The site on this PEP-CTERM sorting domain-containing protein from Roseateles posed a problem of mixed chemistry. Its strands and loops set hydrophobic side chains among amides, serines and charges of both signs, all of which an antibody Fv had to accommodate. Every structure and outcome here was computed, and none was tested at the bench.

Target (possibly a single domain of the protein): MKFKTLSSLSSLFMLGWLAVLGPANASPITYEFSGVVASDTAERGWQQFTGSFSFDSVALDAIADPSTAAYAHAGAPWGMSVSFDGGPALLLDSSFNMLVSNDLQGADQWGALAQNGSGSEVFSLSLIDVSASVFDSDALPLGGLTLGNFSFNSFRYESADAELQGQLGSLYCVAGCEAQPPVPVPEPGSLALVAAGLVAMLLRRQGSGR

Starting Fv: VH: EVQLVESGGGLIQPGGSLRLSCAASGLTIGDFDMSWVRQAPGKGLEWVSVINSVGYTEYADSVKGRFTISRDNSKNTLYLQMNSLRAEDTAVYYCARLDRRRNSWGQGTLVTVSS VL: DIQMTQSPSSLSASVGDRVTITCQASQDILYFLNWYQQKPGKAPKLLIYDATKLQTGVPSRFSGSGSGTDFTFTISSLQPEDIATYYCQQQNFFTRTFGQGTRLEIK

Backbone model:
């Protein structure tokens, strides 16, 4: 056994790496979004944007109030990336903060604010449900952000010489949102699934007259 | 240059109603969060209400149910409808944009609620 | 509403003194706190945003620190033109609240 010391060191490092790779942190939760620019004070002519954001599925709520929670993130892998009209990505990962409010003044609210390292570029999202029916607590929304469930949405972007605002057109989870899935559910019979799907599609897409 | 000019203040009896206006120039009020902030004589600042770019509104607890913020984008004008006025509503009312680093304030309009 | 409590309510100090004003939020607001200066008969002026960041054109003797619930505003060397009332204000995405204010006078 020619390299026992190397094997022992490798085993010790692998054990250390396994301890570091333990389930102390869940995978990042990542959403992708897109939307349209309604106004731009710099008149740059940007019309639309696409982007993504990621947050820690186990971030701690720093607020004692049970109706409002704040979740702070700094540095990779957290933060936001935004591109206007397919241009260069703006990397806004120095500071990324989410606020979640459940039934505050009669509404559920979700907000996110992302900044670059100098704070000179800021991108924010706001989702508001005036029926207070989207959240049942101020917990992290680990897969519950569905744009159609909110009464209002908006974005803002600001830099030293420009301010943009507009609205989201899409928002969907692309990673990590199944961190709390139930145990696997047995598949329903294929005929029942096809029939239910077909009826649902006919009722939604073709109107209710069927 | 941004200018915000409030008007419509005056003397009113308790229980009365008053509508404040804020004419904006150099700023398209429909694109931003616009607020009313008041200051009673010799007292501190109190945020009253906001309307955001998509028409969502919020109110301070002290005025909820009595005051209504609105805007007319064609006139670039913000409004505050004040009903059921009380003596404690006596204040200078400011129209303001209160973004995290971009702030604009009017000079204010005085509302006095007294019998 | 989130409550913002400033201390002290009034303060007298001499030119050149270091002045400190504190602000406490009723709940954690991260760093979403601003500081304003208001001179008599004038609208408020933003000095510091996001707890620590100096607004363009504001002298470097003004500074802010803190996060969470406890925040501090400092004038490192008081000048005669600093006679004013100072307000903290929380501004997260959902709510806005001012502190009661601190009246600063110079002896």
């Amino acid at each position: 056994m020619k390299f026992k010391t190397l094997s022992s060191l490798s085993s010790l490092f692998m054990l250390g790496w396994l301890a570091v790779l333990g389930p102390a942190n869940a995978s990042p939760i990542t959403y992708e979004f897109s939307g349209v620019v309604a106004s731009d004070t710099a008149e740059r002519g940007w019309q639309q944007f696409t982007g993504s954001f990621s947050f820690d599925s186990v971030a701690l709520d720093a607020i004692a109030d049970p109706s409002t929670a704040a979740y702070a993130h700094a540095g990779a892998p957290w933060g936001m990336s935004v591109s206007f009209d397919g241009g260069p990505a703006l990397l806004l990962d120095s500071s990324f903060n989410m606020l979640v409010s459940n039934d505050l003044q009669g509404a559920d609210q979700w907000g996110a604010l992302a900044q670059n390292g100098s704070g000179s570029e800021v991108f924010s999202l706001s989702l508001i449900d005036v029926s207070a029916s989207v959240f049942d607590s101020d917990a992290l929304p680990l897969g519950g952000l569905t744009l159609g469930n909110f009464s209002f949405n908006s974005f803002r972007y600001e830099s030293a010489d420009a301010e943009l605002q507009g609205q989201l057109g899409s928002l969907y989870c692309v990673a990590g949102c199944e961190a709390q899935p139930p145990v696997p559910v047995p598949e329903p019979g294929s005929l029942a699934l096809v029939a239910a799907g077909l009826v649902a599609m006919l009722l939604r897409r073709q109107g209710s007259g069927r | 240059e941004v200018q915000l000019v409030e008007s419509g203040g005056g003397l009113i009896q308790p229980g009365g109603s008053l509508r404040l206006s804020c004419a904006a120039s150099g700023l398209t009020i429909g694109d931003f969060d616009m607020s009313w902030v008041r200051q009673a004589p010799g007292k501190g600042l109190e945020w009253v209400s906001v309307i955001n770019s998509v028409g969502y509104t919020e109110y301070a607890d002290s005025v909820k149910g009595r005051f209504t913020i609105s805007r007319d984008n064609s006139k670039n004008t913000l409004y505050l409808q004040m009903n059921s006025l009380r003596a404690e509503d006596t204040a200078v009312y400011y129209c303001a944009r209160l973004d995290r680093r971009r702030n604009s304030w009017g000079q204010g309009t005085l509302v006095t609620v007294s019998s | 509403d989130i409550q913002m409590t400033q201390s002290p309510s009034s303060l007298s100090a001499s030119v050149g003194d270091r002045v400190t004003i504190t602000c406490q939020a009723s709940q954690d607001i991260l760093y979403f706190l601003n500081w304003y200066q208001q001179k008599p008969g004038k609208a408020p002026k933003l000095l510091i945003y996001d707890a620590t960041k100096l607004q363009t054109g504001v002298p470097s003797r003004f500074s802010g620190s803190g996060s969470g619930t406890d925040f501090t505003f400092t004038i490192s060397s008081l000048q005669p033109e600093d006679i004013a009332t100072y307000y903290c204000q929380q501004q997260n995405f959902f709510t806005r609240t001012f502190g009661q204010g601190t009246r600063l006078e110079i002896k």

Numbering ran sequentially along each chain, with no antibody scheme. Binder residues carry VH or VL, and unmarked residues belong to the target. Each mutant was built on and compared with the template, the best design so far.

Under VH Arg97Ile + VL Tyr31Asp, predicted affinity moved sharply downward. VH Arg97 had formed a salt bridge with Glu163, and VL Tyr31 had hydrogen-bonded to Asn97 and Gln115. Isoleucine cannot pair with a carboxylate, and aspartate lacks tyrosine's reach. The mutant could not be placed reliably, and either mutation might have been responsible.

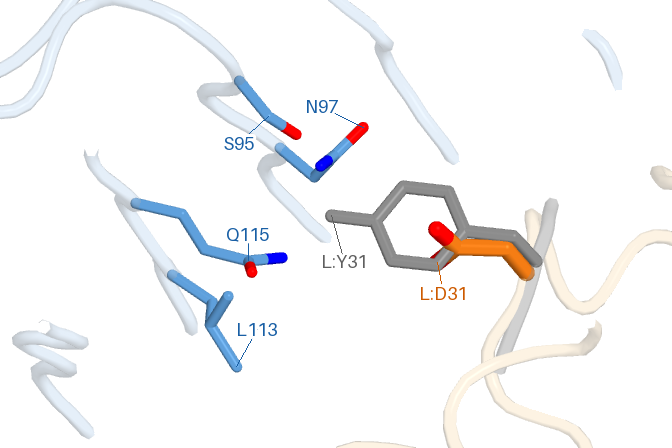
VL Tyr31Asp overlaid on the template's pose near Asn97 and Gln115, with the old side chain gray, the new one orange and target residues blue. Throughout, dashed lines are the polar contacts of just the one model drawn; the text goes by what most predictions agree on, which may be fewer bonds.

Binding-wise, VH Glu58Gln + VH Arg101Met was predicted to be improved. VH position 58 only grazed Gln105 and Gln109, before and after. VH Arg101 had brushed Ser120 and Glu158, whereas methionine settled against Val122, Glu158 and Ser159. That flexible, nonpolar packing was a plausible source of the gain, though neither mutation was tried alone. Meanwhile, VH Arg100 lost its salt bridge to Glu158, and VH Asp99 now lay near that acid. Both mutations entered the template.

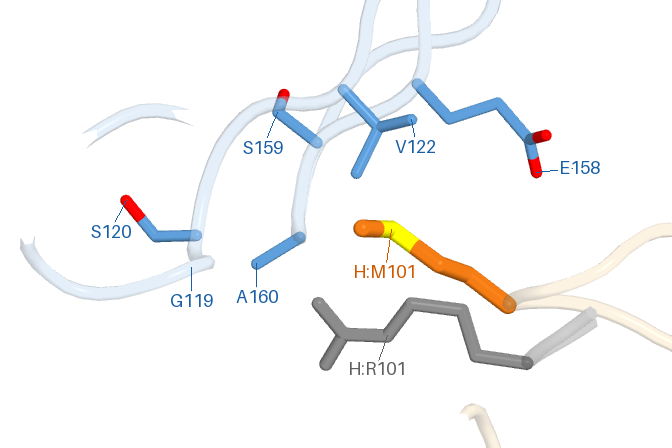
VH Arg101Met with Val122, Glu158 and Ser159.

The computed affinity of VH Asp31Leu + VL Asn92Arg declined steeply from the template. VH Asp31 had rested against Ser39, and VL Asn92 at the edge of Leu99. The mutations put a greasy group by a hydroxyl and a charge by a hydrocarbon, but without a dependable model of the complex, neither mismatch could be confirmed.

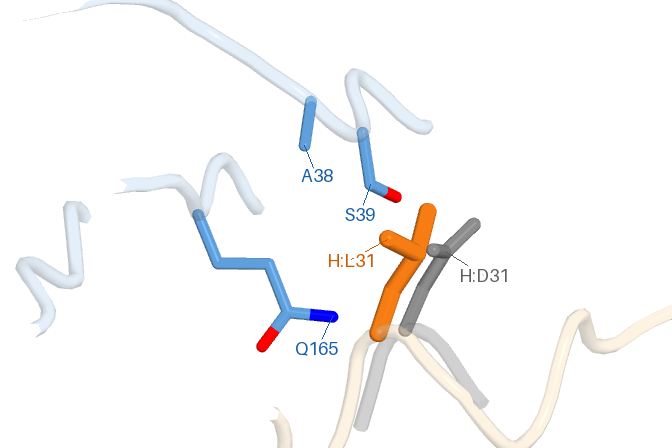
VH Asp31Leu overlaid on the template's pose near Ala38, Ser39 and Gln165.

The short version for VH Phe32Asp was likely much worse binding. The ring had lain against Glu163, and its replacement set a negative charge beside that carboxylate. The Fv shifted, and VH Met101 stopped packing against Glu158. Loss of the ring, perhaps compounded by repulsion, apparently outweighed a new hydrogen bond from VH Ser53 to Gln165.

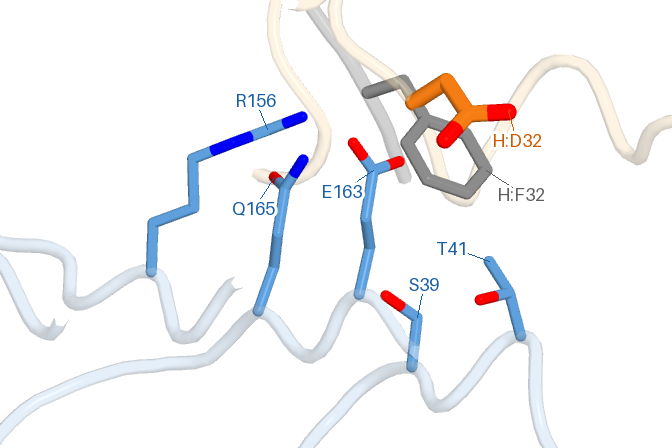
VH Phe32Asp with Thr41, Arg156 and Glu163.

In the model, VH Tyr56Ile appeared to compromise binding severely. Tyrosine had spanned Ala107, Ile128, Val130 and Phe152, while isoleucine reached only Ile128. VH Val54 also left Gln167. This hydrophobic patch seemed to need the breadth of a ring, which contacts gained elsewhere did not replace.

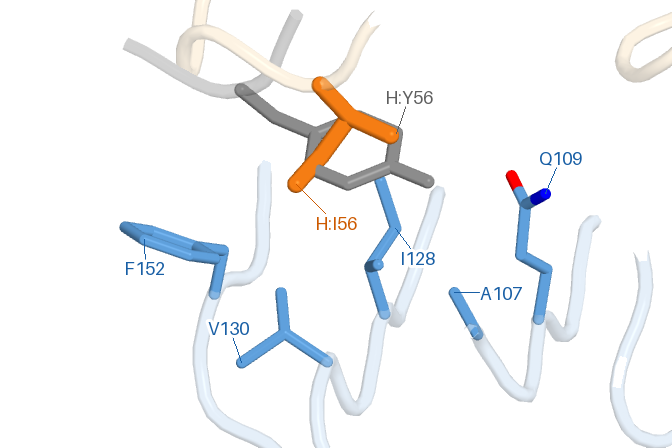
VH Tyr56Ile with Ala107, Ile128, Val130 and Phe152.

Under VH Ser53His, predicted affinity held steady. Serine had only skimmed Ser154 and Gln165, whereas histidine leaned on both and hydrogen-bonded to Gln165. The cost of shedding water from these polar groups may have cancelled the added contact. Serine stayed.

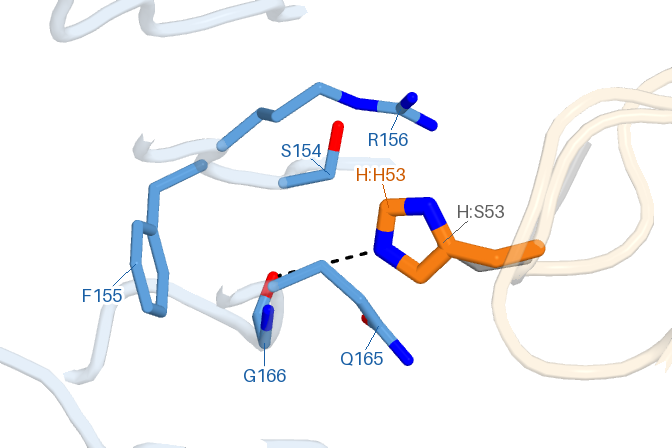
VH Ser53His with Ser154 and Gln165.

With VL Phe32Ser, computed affinity moved downward. The ring had covered Asn97, but serine made no lasting contact, probably being too short. VL Phe94 also came away from Gln109, and a new hydrogen bond from VL Asp50 to Gln115 did not compensate.

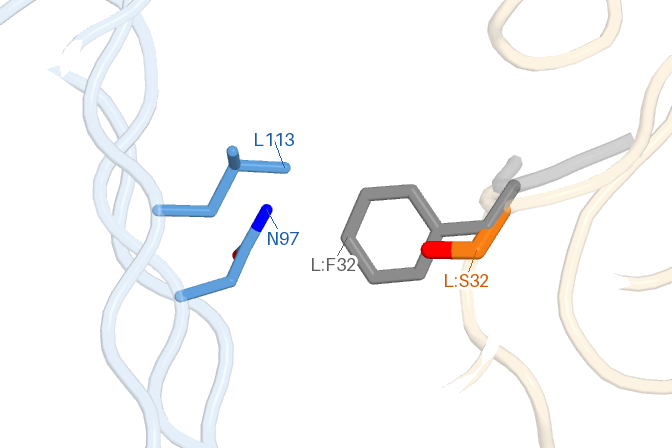
VL Phe32Ser with Asn97 and Leu113.

Predicted binding of the VH Gly55Val mutant was impaired. Glycine had just skirted Phe152, and valine found no stable partner. So small a contact change explained little. A branched residue may have strained the CDR-H2 turn between VH Val54 and VH Tyr56.

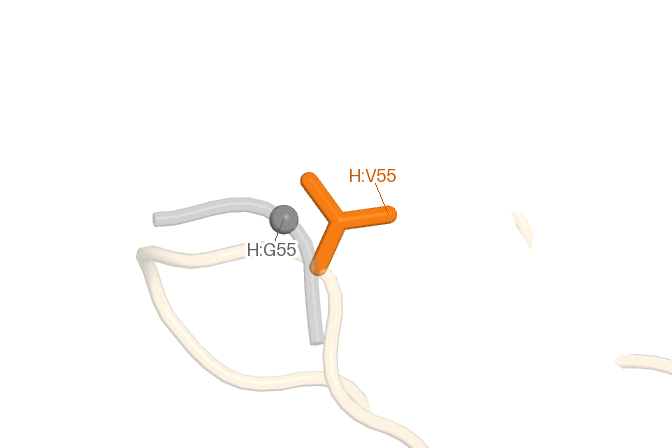
VH Gly55Val, with no target residue close enough to draw.

For VH Asp99Ser, modelled affinity improved over the template. Aspartate had formed a salt bridge with Arg156, but at the price of sitting near Glu158 and Glu163. Neutral serine hydrogen-bonded to Glu163 instead. VH Ser53 also gained a hydrogen bond to Gln165, and the VH Arg100 backbone one to Glu158, although VH Arg102 lost packing against Glu163. Relieving the repulsion seemed worth more than the salt bridge, and the mutation was carried forward.

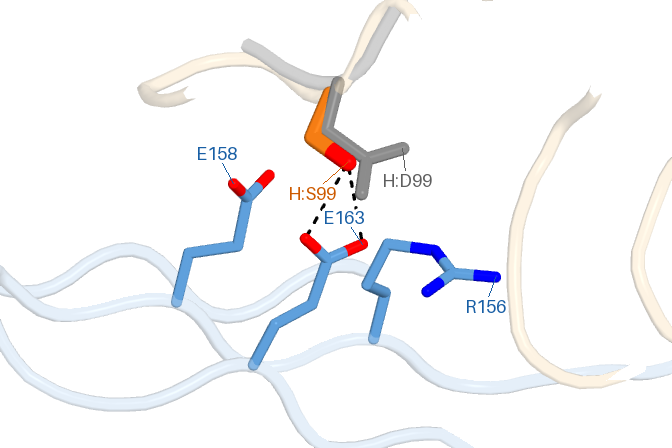
VH Asp99Ser with Arg156, Glu158 and Glu163.

In short, VH Phe32Thr was expected to bind far worse. Phenylalanine had contacted Thr41 and Glu163, while threonine offered just a hydrogen bond to Glu163. The VH Asp31 backbone lost its bond to Arg156, and VH Tyr59 and VH Lys64 let go of Gln105. Since a neutral replacement fared badly, as aspartate had, the missing ring was the likelier common cause.

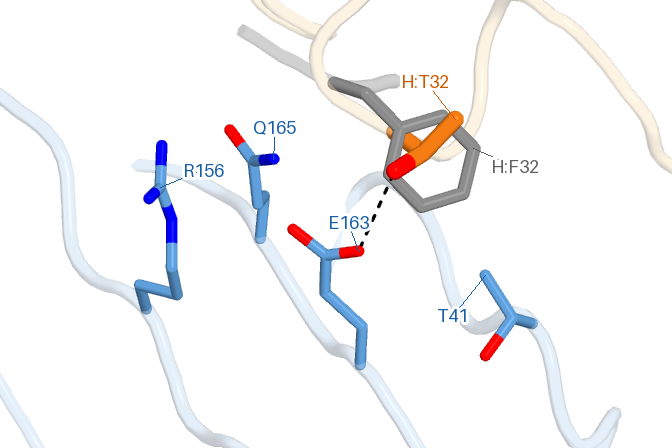
VH Phe32Thr with Thr41 and Glu163.

VH Arg97His + VL Asp28Leu appeared to weaken predicted binding. Histidine reduced the Glu163 salt bridge to a hydrogen bond, and VH Ser53 parted from Gln165. Leucine touched Ala62 much as aspartate had. The lost charge pair was the more obvious suspect, consistent with the earlier isoleucine mutant, but VH position 97 was never changed alone.

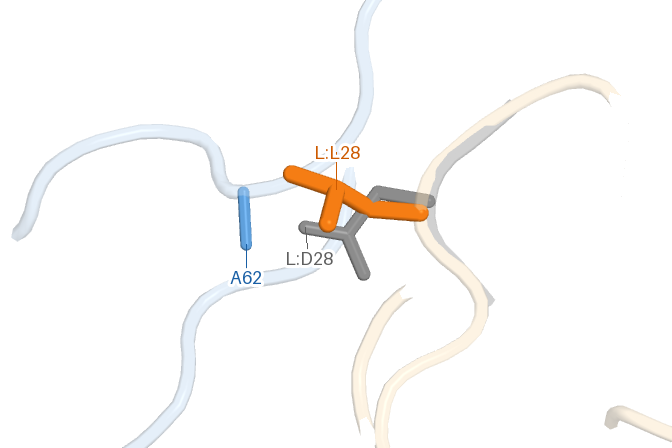
VL Asp28Leu with Ala62.

Under VH Ser53Arg + VL Tyr31Trp, computed affinity went down heavily. Arginine lay along Gln165 and Gly166 without serine's hydrogen bond to Gln165. Tryptophan contacted Asn97, Leu113 and Gln115 but gave up tyrosine's hydrogen bonds to Ser95, Asn97 and Gln115. Both mutations traded polar pairing for bulk, which may have left target amides unsatisfied.

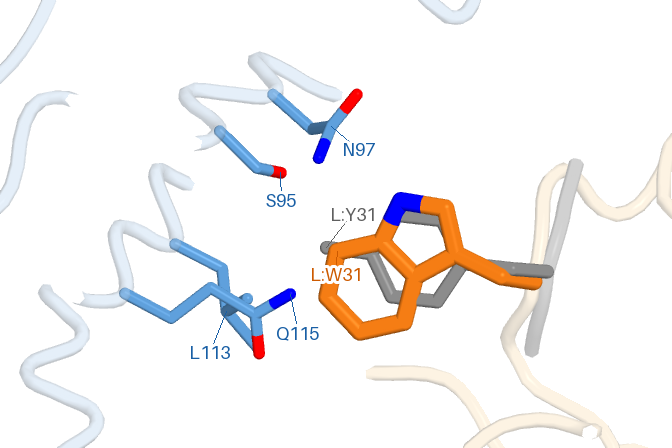
VL Tyr31Trp with Ser95, Asn97, Leu113 and Gln115.

With VH Ser53Trp + VL Tyr31Trp, predicted affinity again moved downward, though less far. VH Trp53 spread over Ala38, Ser154, Gln165, Gly166 and Gln167, also without the Gln165 hydrogen bond, and VL Trp31 again lacked tyrosine's polar contacts. Because the two mutants shared VL Trp31, tryptophan seemed better tolerated than arginine at VH position 53.

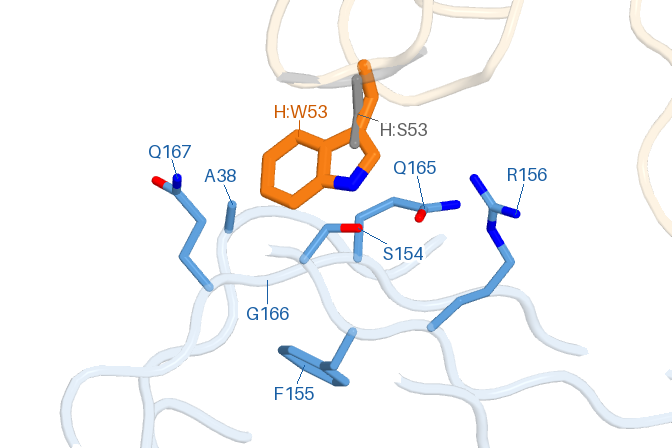
VH Ser53Trp with Ala38, Ser154, Gln165, Gly166 and Gln167.

Binding-wise, VL Lys53His + VL Asn92Ile was essentially unchanged in the model. Histidine kept lysine's hydrogen bond to the Ser118 backbone and added contact with Gly119. Isoleucine met Leu99 as asparagine had, while neighbouring VL Phe93 exchanged Gly111 and Ser124 for Thr68. Both positions looked tolerant, unless their effects cancelled. Neither mutation was kept.

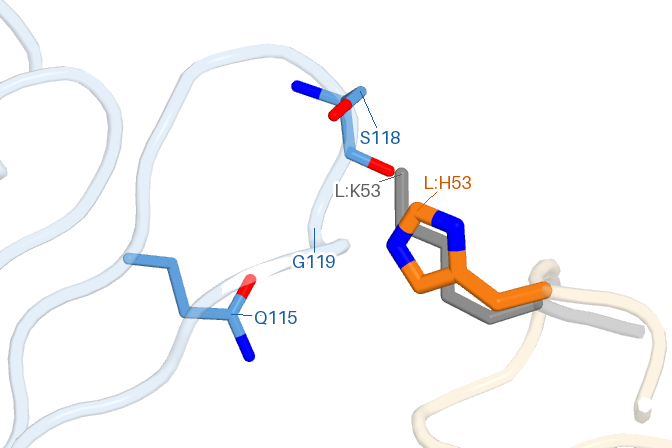
VL Lys53His with Gln115, Ser118 and Gly119.

Predicted affinity for VL Phe93Trp showed no real departure from the template. Either ring covered Gly111, Ala112 and Leu113, with tryptophan reaching Leu99 in place of Ser124. Glycine and alanine leave room for a flat ring, and phenylalanine, which stayed, apparently filled it well enough.

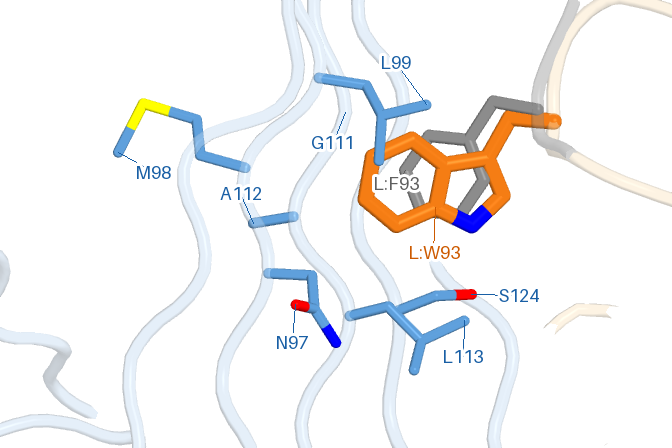
VL Phe93Trp with Leu99, Gly111, Ala112, Leu113 and Ser124.

The short version for VH Arg100Lys was likely no change in binding. Like arginine, lysine ran along Leu113 and Val122 and kept the backbone hydrogen bond to Glu158. The position seemed to work through its aliphatic stem and main chain, which both residues supply. Arginine was retained.

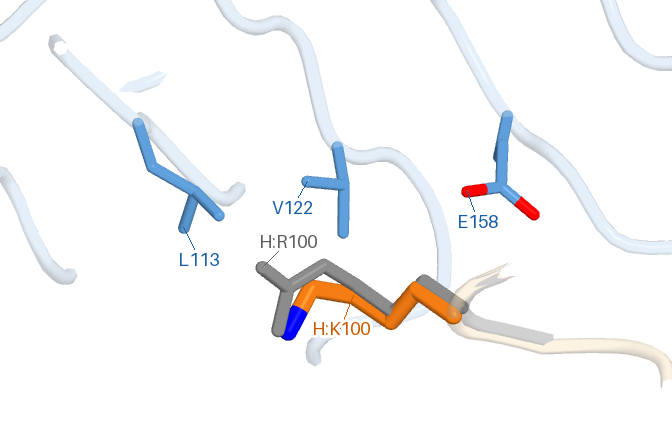
VH Arg100Lys with Leu113, Val122 and Glu158.

The best design carried VH Glu58Gln + VH Asp99Ser + VH Arg101Met. It had a confidently modelled interface and was predicted to bind far better than the starting Fv.

Final Fv: VH: EVQLVESGGGLIQPGGSLRLSCAASGLTIGDFDMSWVRQAPGKGLEWVSVINSVGYTQYADSVKGRFTISRDNSKNTLYLQMNSLRAEDTAVYYCARLSRMRNSWGQGTLVTVSS VL: DIQMTQSPSSLSASVGDRVTITCQASQDILYFLNWYQQKPGKAPKLLIYDATKLQTGVPSRFSGSGSGTDFTFTISSLQPEDIATYYCQQQNFFTRTFGQGTRLEIK

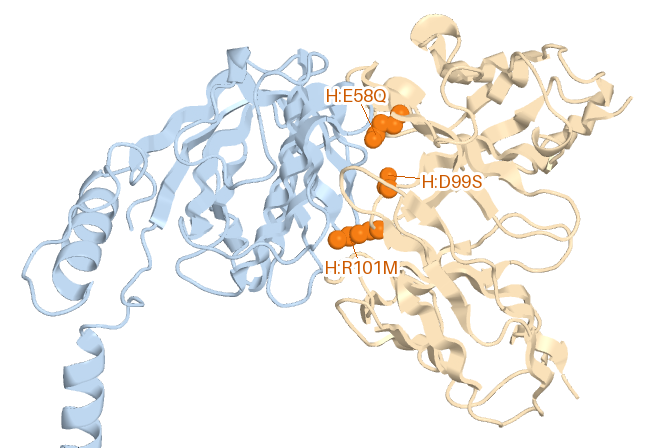
The final complex, with the target pale blue, the binder pale orange and side chains that differ from the start as orange spheres.

Overall, the predictions favored aromatic rings at VH 32 against Thr41 and Glu163, at VH 56 across the Ile128, Val130 and Phe152 patch, and at VL 32 over Asn97. Either phenylalanine or tryptophan served at VL 93. Around Glu158 and Glu163, they favored a neutral hydrogen-bond donor at VH 99 and a long stem at VH 100. Evidence from paired mutations also supported arginine at VH 97, methionine at VH 101 and a tyrosine hydroxyl at VL 31 for Ser95, Asn97 and Gln115. The models argued against acids near the two glutamates, smaller replacements for the interface rings, valine in place of VH Gly55 and, less certainly, bulk that displaced hydrogen bonds at VH 53 or VL 31.